# Fitting a minibinder to a bacterial lyase

The binder covers a stretch of strands and loops on a bacterial lyase. One part of this surface is largely hydrophobic, and beside it lie a loop phenylalanine and several arginines. The 65-residue minibinder meets it mainly through helices 1 and 3. Every structure and binding outcome here is predicted, and none is measured.

Target sequence: MVDTDGRPWATLFGSNMIATVDPNTMILRQIETPNTDSRIRRIVVTSDGAVWYVDYQQGALGRYDPTTGDVSEWPAPSAAGSRPYGMAVDDRDRVWFVETGPSPNLFVGFDTVSETFVAQSAIPSGGGSVRHMVYHQATQSVWFGTDSNMLGRASLP

Starting binder: DESRKFFLFIIRFIFSKLDKLSWDELLKEINAIADEFKEDFEDDEDFEDLFDELLEIAGYFFSKR

Modelled complex:
Amino acid sequence: MVDTDGRPWATLFGSNMIATVDPNTMILRQIETPNTDSRIRRIVVTSDGAVWYVDYQQGALGRYDPTTGDVSEWPAPSAAGSRPYGMAVDDRDRVWFVETGPSPNLFVGFDTVSETFVAQSAIPSGGGSVRHMVYHQATQSVWFGTDSNMLGRASLP
Amino acid sequence: DESRKFFLFIIRFIFSKLDKLSWDELLKEINAIADEFKEDFEDDEDFEDLFDELLEIAGYFFSKR
Repeated sequence: MVDTDGRPWATLFGSNMIATVDPNTMILRQIETPNTDSRIRRIVVTSDGAVWYVDYQQGALGRYDPTTGDVSEWPAPSAAGSRPYGMAVDDRDRVWFVETGPSPNLFVGFDTVSETFVAQSAIPSGGGSVRHMVYHQATQSVWFGTDSNMLGRASLP
Repeated sequence: DESRKFFLFIIRFIFSKLDKLSWDELLKEINAIADEFKEDFEDDEDFEDLFDELLEIAGYFFSKR
């Protein structure tokens, strides 16, 4: 994921950290999320430059503000059973992710402006394990693959 | 750790080669580097997730050329 300032961001899998590289200096900077048991799966960046992540192990959605260094976290709707993985952001700064712990998997939306969960629906095929998602602006929808070699689509409200 | 090393190596590589390689050439080199790093990861899922993120980053910078 690349932020609004051209900085690449990645998760340091196997840890509770996310990282970026300053493209002018090539210096790596890592940010530790609050819980040492966290396992970060995906990140997205909202238009304000905030870095959003899903914590697979703790069942949370997190935000890192690179200008202030502030970290905030919200429990995912399924809490410790959530195992959030697939993640995307739309052009209205709403964060969408799939909880892979529930069966069927749950498709969840979070409005980053109001800081509230705004949608929750079951994936009709069960989902299996949705690990990747992409937002398609022209159709106002999120596209995802399932473990059964199916292509899924969720129209966003 | 190995995730940090892999991330930094790929980012440095992209920025050094972005203006010099076609997409197919860039992708081929990134895959070769990834093959070297894969052996250092204990968890294949962790490697694959990071590699997918790095490919997305490469595609982003290439599209901005």

Each round mutates the template, meaning the best binder so far. Mutated residues always belong to the binder.

## Round 1

Asp46 to Phe and Asp49 to Thr alter helix 3. Both aspartates touch target Phe13 and pair with target Arg41. Asp46 also reaches target Arg39, and Asp49 reaches target Arg42 and Tyr85. After these mutations, does the binder bind more or less avidly?

Result: Less avidly, the prediction suggests. Phe46 lies against target Phe13 and Gly14, while Thr49 keeps only the hydrogen bond to Tyr85. The reduced contact at position 49 may matter, but the two effects cannot be separated.

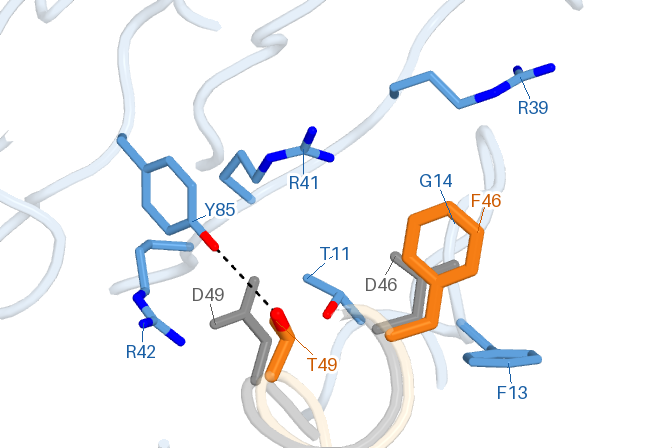
Asp46 to Phe and Asp49 to Thr, with old side chains gray, new ones orange, and target residues including Phe13, Arg41 and Tyr85 blue. Only one of the repeated predictions is pictured each time, with dashes for its possible hydrogen bonds; only those that persist from model to model count as bonds in the text.

## Round 2

Leu8, on helix 1, rests against target Val21 and Leu28. Does binding get worse or better with Leu8 to Thr?

Result: Worse, according to the prediction. Thr8 loses Val21 and only grazes Leu28. A short, polar side chain probably covers this hydrophobic patch poorly.

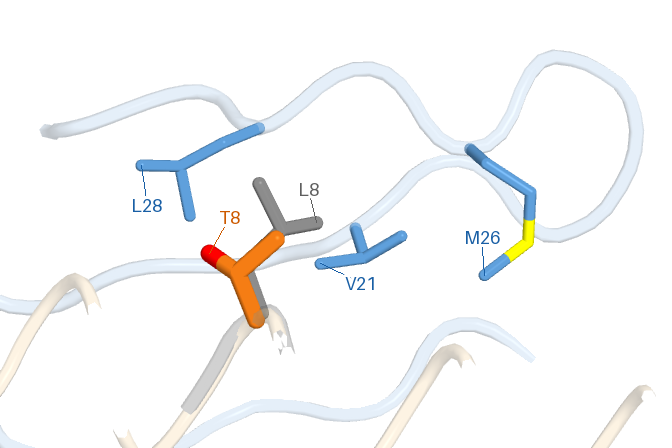
Leu8 to Thr beside target Val21, Met26 and Leu28.

## Round 3

Binder Phe7 sits among target Trp9, Ala10, Ala19, Thr20, Val21 and Leu28. Binder Arg12 touches target Met26, and Asp52 hydrogen-bonds to target His132. Do Phe7 to Trp, Arg12 to Val and Asp52 to Lys render the binder less effective?

Result: Yes, it is predicted to be far less effective. It cannot be placed reliably on the target, so no contacts reveal which mutation is responsible.

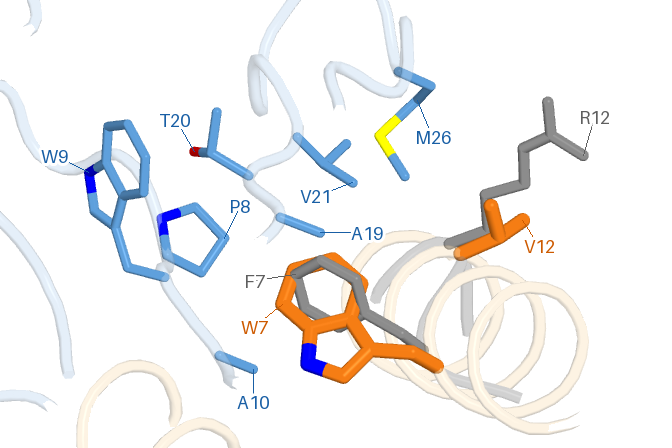
Phe7 to Trp and Arg12 to Val near target Trp9, Val21 and Met26.

## Round 4

Arg12, on helix 1, leans on target Met26. Does Arg12 to Asp make this a weaker binder?

Result: Yes, predicted binding is weaker. Asp12 still touches Met26, and binder Ile11 now does too, so the contacts do not explain the loss.

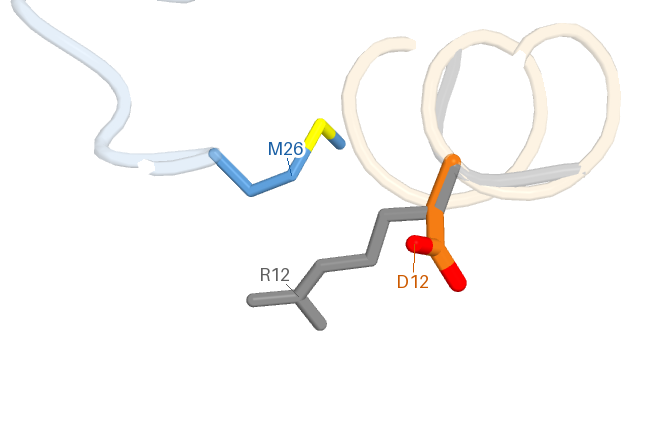
Arg12 to Asp beside target Met26.

## Round 5

On helix 3, Asp49 contacts target Phe13, Arg41, Arg42 and Tyr85, Leu50 touches target Phe13, and Asp52 bonds to target His132. Suppose Asp49 to Tyr, Leu50 to Met and Asp52 to Ser are present. Is the binder poorer?

Result: No, it is computed to be about as good, and the template stays. Tyr49 touches the same four residues, replacing salt bridges with hydrogen bonds to the arginines' backbone. Met50 makes only glancing contact and Ser52 nothing lasting, so gains and losses may cancel.

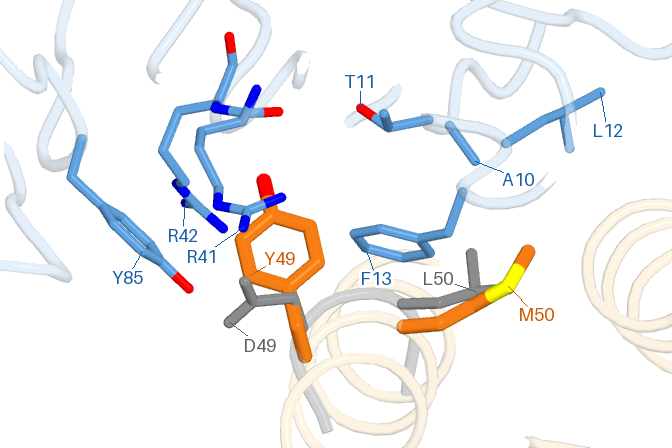
Asp49 to Tyr and Leu50 to Met near target Phe13, Arg41, Arg42 and Tyr85.

## Round 6

Binder Asp46 touches target Phe13 and pairs with target Arg39 and Arg41. Farther along helix 3, Ile57 covers target Met1, Val2 and Pro8. After Asp46 to Arg and Ile57 to Leu, is binding more or less avid?

Result: Less avid, as modelled. Arg46 keeps Phe13 but loses both salt bridges, and Leu57 loses Val2. A positive charge near arginines could be responsible, as could the altered shape at position 57.

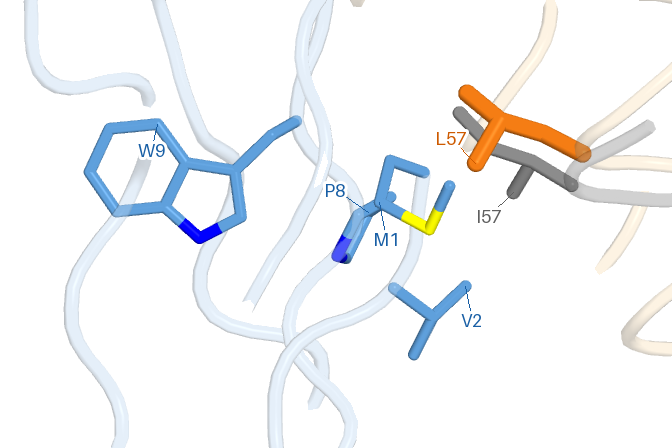
Ile57 to Leu beside target Met1, Val2 and Pro8.

## Round 7

Binder Phe7 occupies the hydrophobic strand surface, Glu45 pairs with target Arg131, and Glu56 has no consistent partner. Does binding get worse or better with Phe7 to Thr, Glu45 to Met and Glu56 to Ala?

Result: Far worse, the prediction says. Thr7 merely brushes the target, Met45 touches Arg131 without a charge pair, and binder Asp46 and Asp49 lose salt bridges. Removing the ring is a plausible cause, though this round does not isolate it.

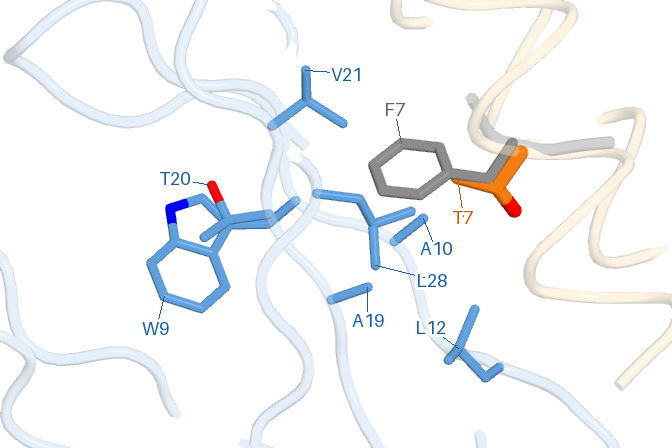
Phe7 to Thr among target Ala10, Leu12, Val21 and Leu28.

## Round 8

Leu50, on helix 3, touches target Phe13. Does Leu50 to Trp render the binder less effective?

Result: No, it is predicted to be about equally effective, and the template stays. Trp50 contacts target Thr11 and Phe13 and hydrogen-bonds to the Thr11 backbone. However, binder Asp49 loses its salt bridge to target Arg41 and Asp52 leaves target His132, perhaps offsetting the gain.

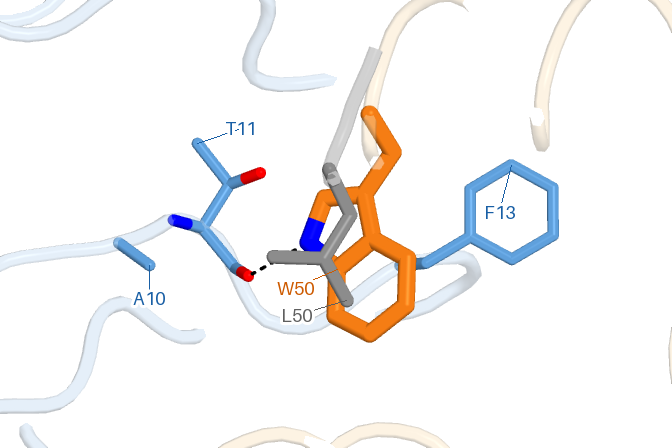
Leu50 to Trp beside target Ala10, Thr11 and Phe13.

## Round 9

Binder Asp46 lies against target Phe13 and forms salt bridges with target Arg39 and Arg41. Suppose Asp46 to Trp is present. Does the binder become poorer?

Result: No, predicted binding is about the same, and the mutation is not kept. Trp46 covers target Phe13 and Gly14, while binder Glu45 picks up Arg41. The salt bridges at position 46 therefore seem replaceable.

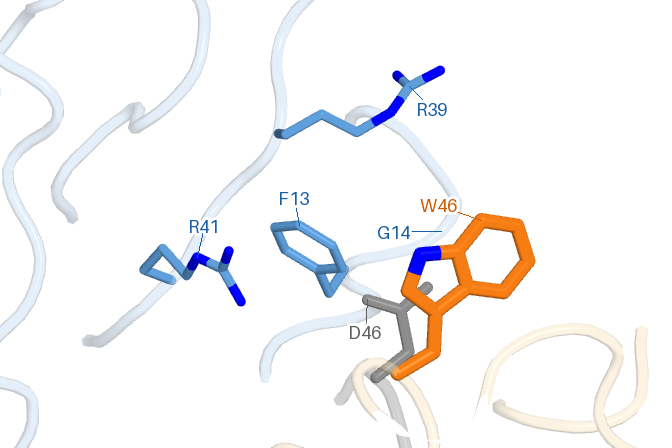
Asp46 to Trp near target Phe13, Gly14, Arg39 and Arg41.

## Round 10

The ring of binder Phe7 nestles among target strand residues including Ala10, Ala19 and Val21. After Phe7 to Asn, does the binder bind more or less avidly?

Result: Far less avidly in the prediction, which finds no dependable binding arrangement. A small polar amide probably cannot replace the ring's broad hydrophobic contact.

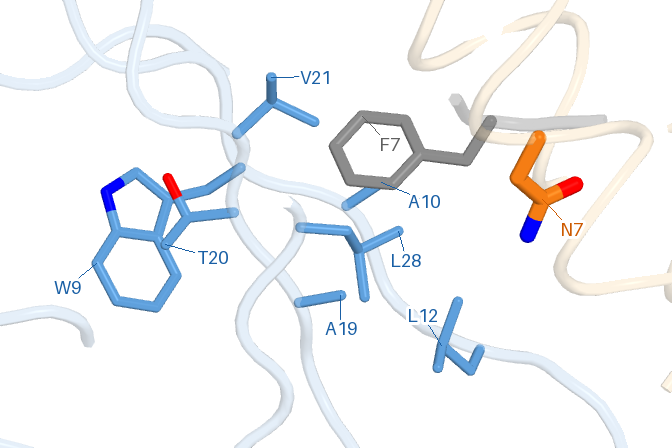
Phe7 to Asn, overlaid on the template's pose, near target Ala10, Ala19 and Val21.

## Round 11

Binder Arg12 touches target Met26, the loop residue Asp43 pairs with target Arg39, and Leu50 touches target Phe13. Do Arg12 to Trp, Asp43 to Gln and Leu50 to Tyr make a weaker binder?

Result: Yes, it is predicted to be much weaker, and its placement is uncertain. Two bulky rings and a removed charge arrive together, leaving the cause unresolved.

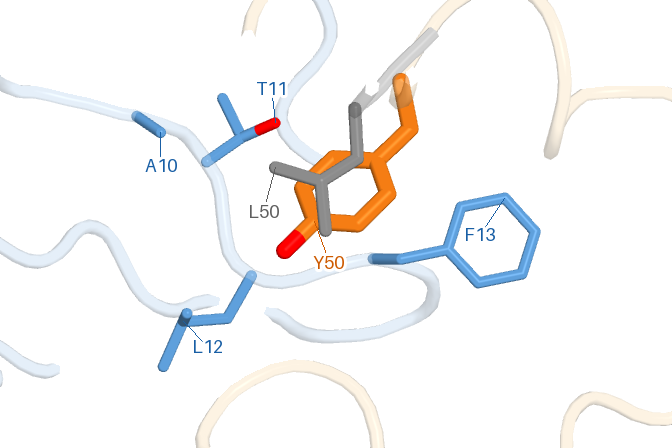
Leu50 to Tyr beside target Thr11, Leu12 and Phe13.

## Round 12

Binder Phe7 spans the target strands carrying Trp9, Val21 and Leu28. Does Phe7 to Trp, on its own, make the binder stickier?

Result: No, it is computed to be far less sticky, with no trustworthy placement. Tryptophan is also aromatic, so its size or shape is the likely problem. This mutation alone could account for round 3.

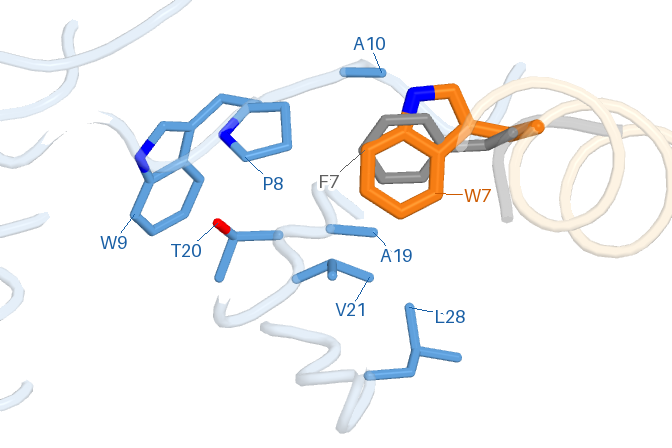
Phe7 to Trp among target Pro8, Trp9, Val21 and Leu28.

## Round 13

Glu53, on helix 3, touches target Ala10, Thr11 and Phe13 and hydrogen-bonds to the Thr11 backbone and side chain. After Glu53 to Arg, is binding more or less avid?

Result: Less avid, as predicted. Arg53 loses those contacts and sits near target Arg42, while binder Asp46 and Asp49 lose salt bridges. Charge repulsion and the missing hydrogen bonds probably both contribute.

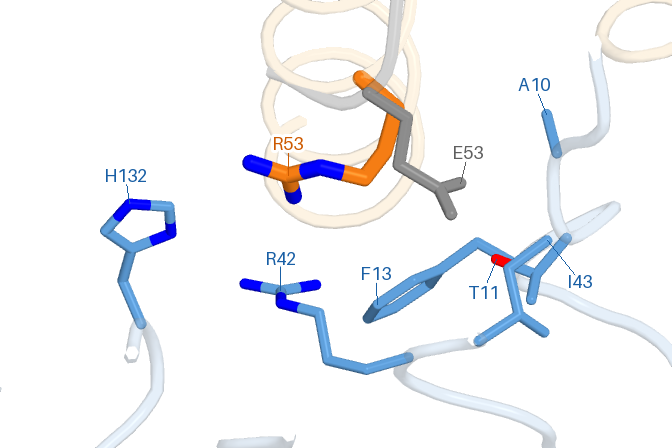
Glu53 to Arg near target Thr11, Phe13 and Arg42.

## Round 14

Early in helix 1, Ser3 touches target Leu12 and bonds to the backbone of target Phe13, while Arg4 touches target Leu28. Does binding get worse or better with Ser3 to Ala and Arg4 to Ser?

Result: Better in the prediction, and this becomes the template. Ala3 keeps Leu12 but loses the hydrogen bond. Ser4 keeps Leu28 and bonds to target Gln30, and binder Ile11 gains target Met26. These additions, or alanine's preference for helices, may explain the gain, which comes despite binder Asp46 losing its salt bridges and Asp49 losing target Arg41.

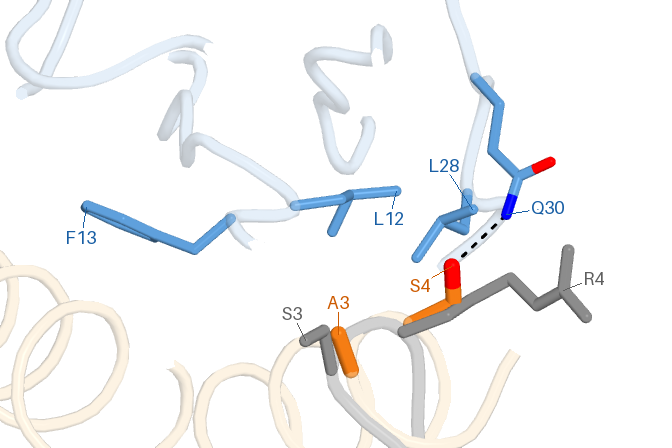
Ser3 to Ala and Arg4 to Ser near target Leu12, Phe13, Leu28 and Gln30.

## Round 15

Binder Asp49 now touches target Phe13, pairs with target Arg42 and bonds to target Tyr85. Does Asp49 to Glu render the binder less effective?

Result: No, it is predicted to be more effective and becomes the template. Glu49 keeps the same partners, and nearby contacts show both gains and losses, offering no clear explanation. Its extra carbon may allow a more comfortable geometry.

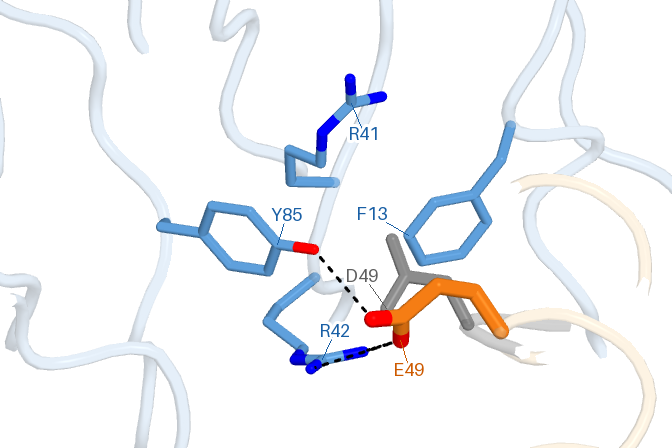
Asp49 to Glu beside target Phe13, Arg42 and Tyr85.

## Round 16

Binder Leu8 still spans target Val21 and Leu28. Does Leu8 to Val make this a weaker binder?

Result: Yes, modelled binding is weaker. Val8 keeps Leu28 but loses Val21. Valine and threonine are both short and branched close to the backbone, so this position probably needs leucine's reach or helix preference as well as hydrophobicity.

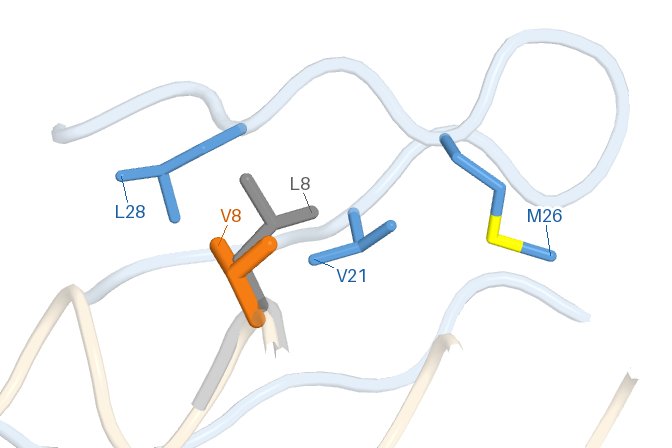
Leu8 to Val beside target Val21, Met26 and Leu28.

## Round 17

Binder Glu2 has no lasting target contact, Phe15 rests on target Pro23 and Met26, and Leu50 now only skims target Ala10 and Thr11. Suppose Glu2 to Pro, Phe15 to Lys and Leu50 to Gln are present. Is the binder poorer?

Result: No, it is predicted to be better, and all three mutations enter the template. Pro2 stays off the interface. Lys15 keeps Met26 and hydrogen-bonds to the Pro23 backbone. Gln50 touches target Phe13 and bonds to the backbone of both Thr11 and Phe13. Satisfying exposed backbone groups plausibly helps, though no single mutation can take the credit.

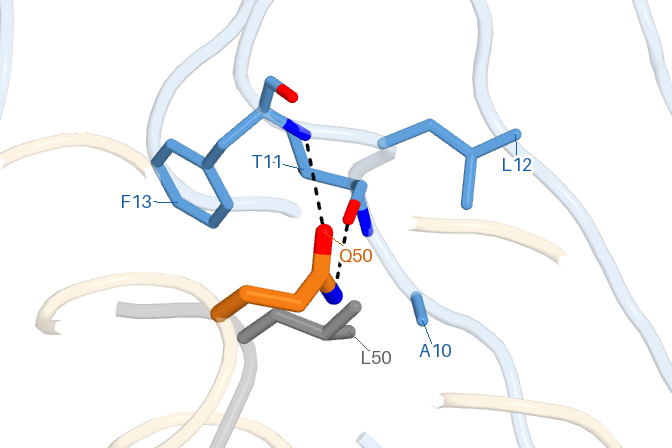
Leu50 to Gln beside target Ala10, Thr11, Leu12 and Phe13.

## Round 18

Binder Phe7 now contacts target Pro8 along with its original partners, and Glu45 pairs with target Arg131. Do Phe7 to Met and Glu45 to Ile make the binder stickier?

Result: No, it is predicted to be less sticky. Met7 keeps most of the ring's contacts but misses Pro8. Ile45 gives up the salt bridge and scarcely reaches target Phe13. Either a looser hydrophobic fit or the lost charge pair could be responsible.

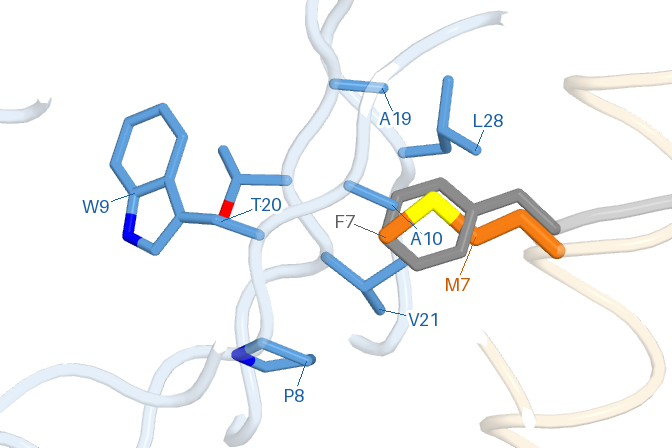
Phe7 to Met among target Pro8, Trp9, Val21 and Leu28.

## The final design and what the target favors

The best design is the template from round 17, predicted to bind far better than the start. It carries Glu2 to Pro, Ser3 to Ala, Arg4 to Ser, Phe15 to Lys, Asp49 to Glu and Leu50 to Gln.

Final binder: DPASKFFLFIIRFIKSKLDKLSWDELLKEINAIADEFKEDFEDDEDFEEQFDELLEIAGYFFSKR

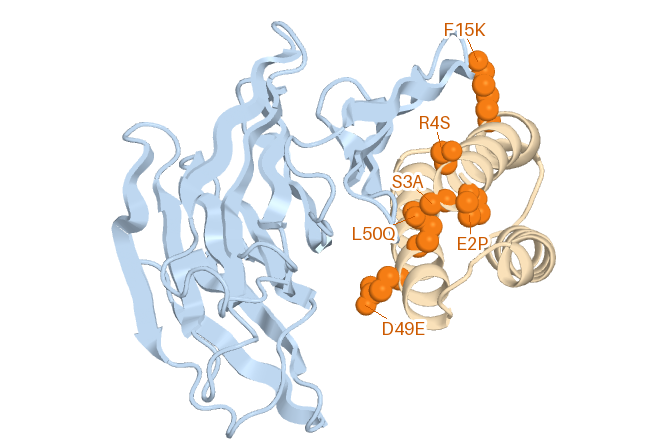
The final complex, with the target pale blue, the binder pale orange, and side chains that differ from the start as orange spheres.

On helix 1, the predictions favor closely fitted hydrophobic side chains. Binder Phe7, Leu8 and Ile11 cover the strands around target Val21, flanked by small residues at positions 3 and 4 and a backbone-bonding lysine at 15, each introduced alongside other mutations.

On helix 3, they favor polar side chains around target Phe13. Binder Glu49 serves target Arg42 and Tyr85, while binder Gln50 and Glu53 bond to the target backbone. Binder Ile57, Tyr60 and Phe61 add hydrophobic cover over target Val2 and Pro8, and the salt bridges at binder position 46 appear dispensable.

The predictions argue against a larger ring or a small polar residue at position 7, a shorter side chain at 8, aspartate at 12 and arginine at 53.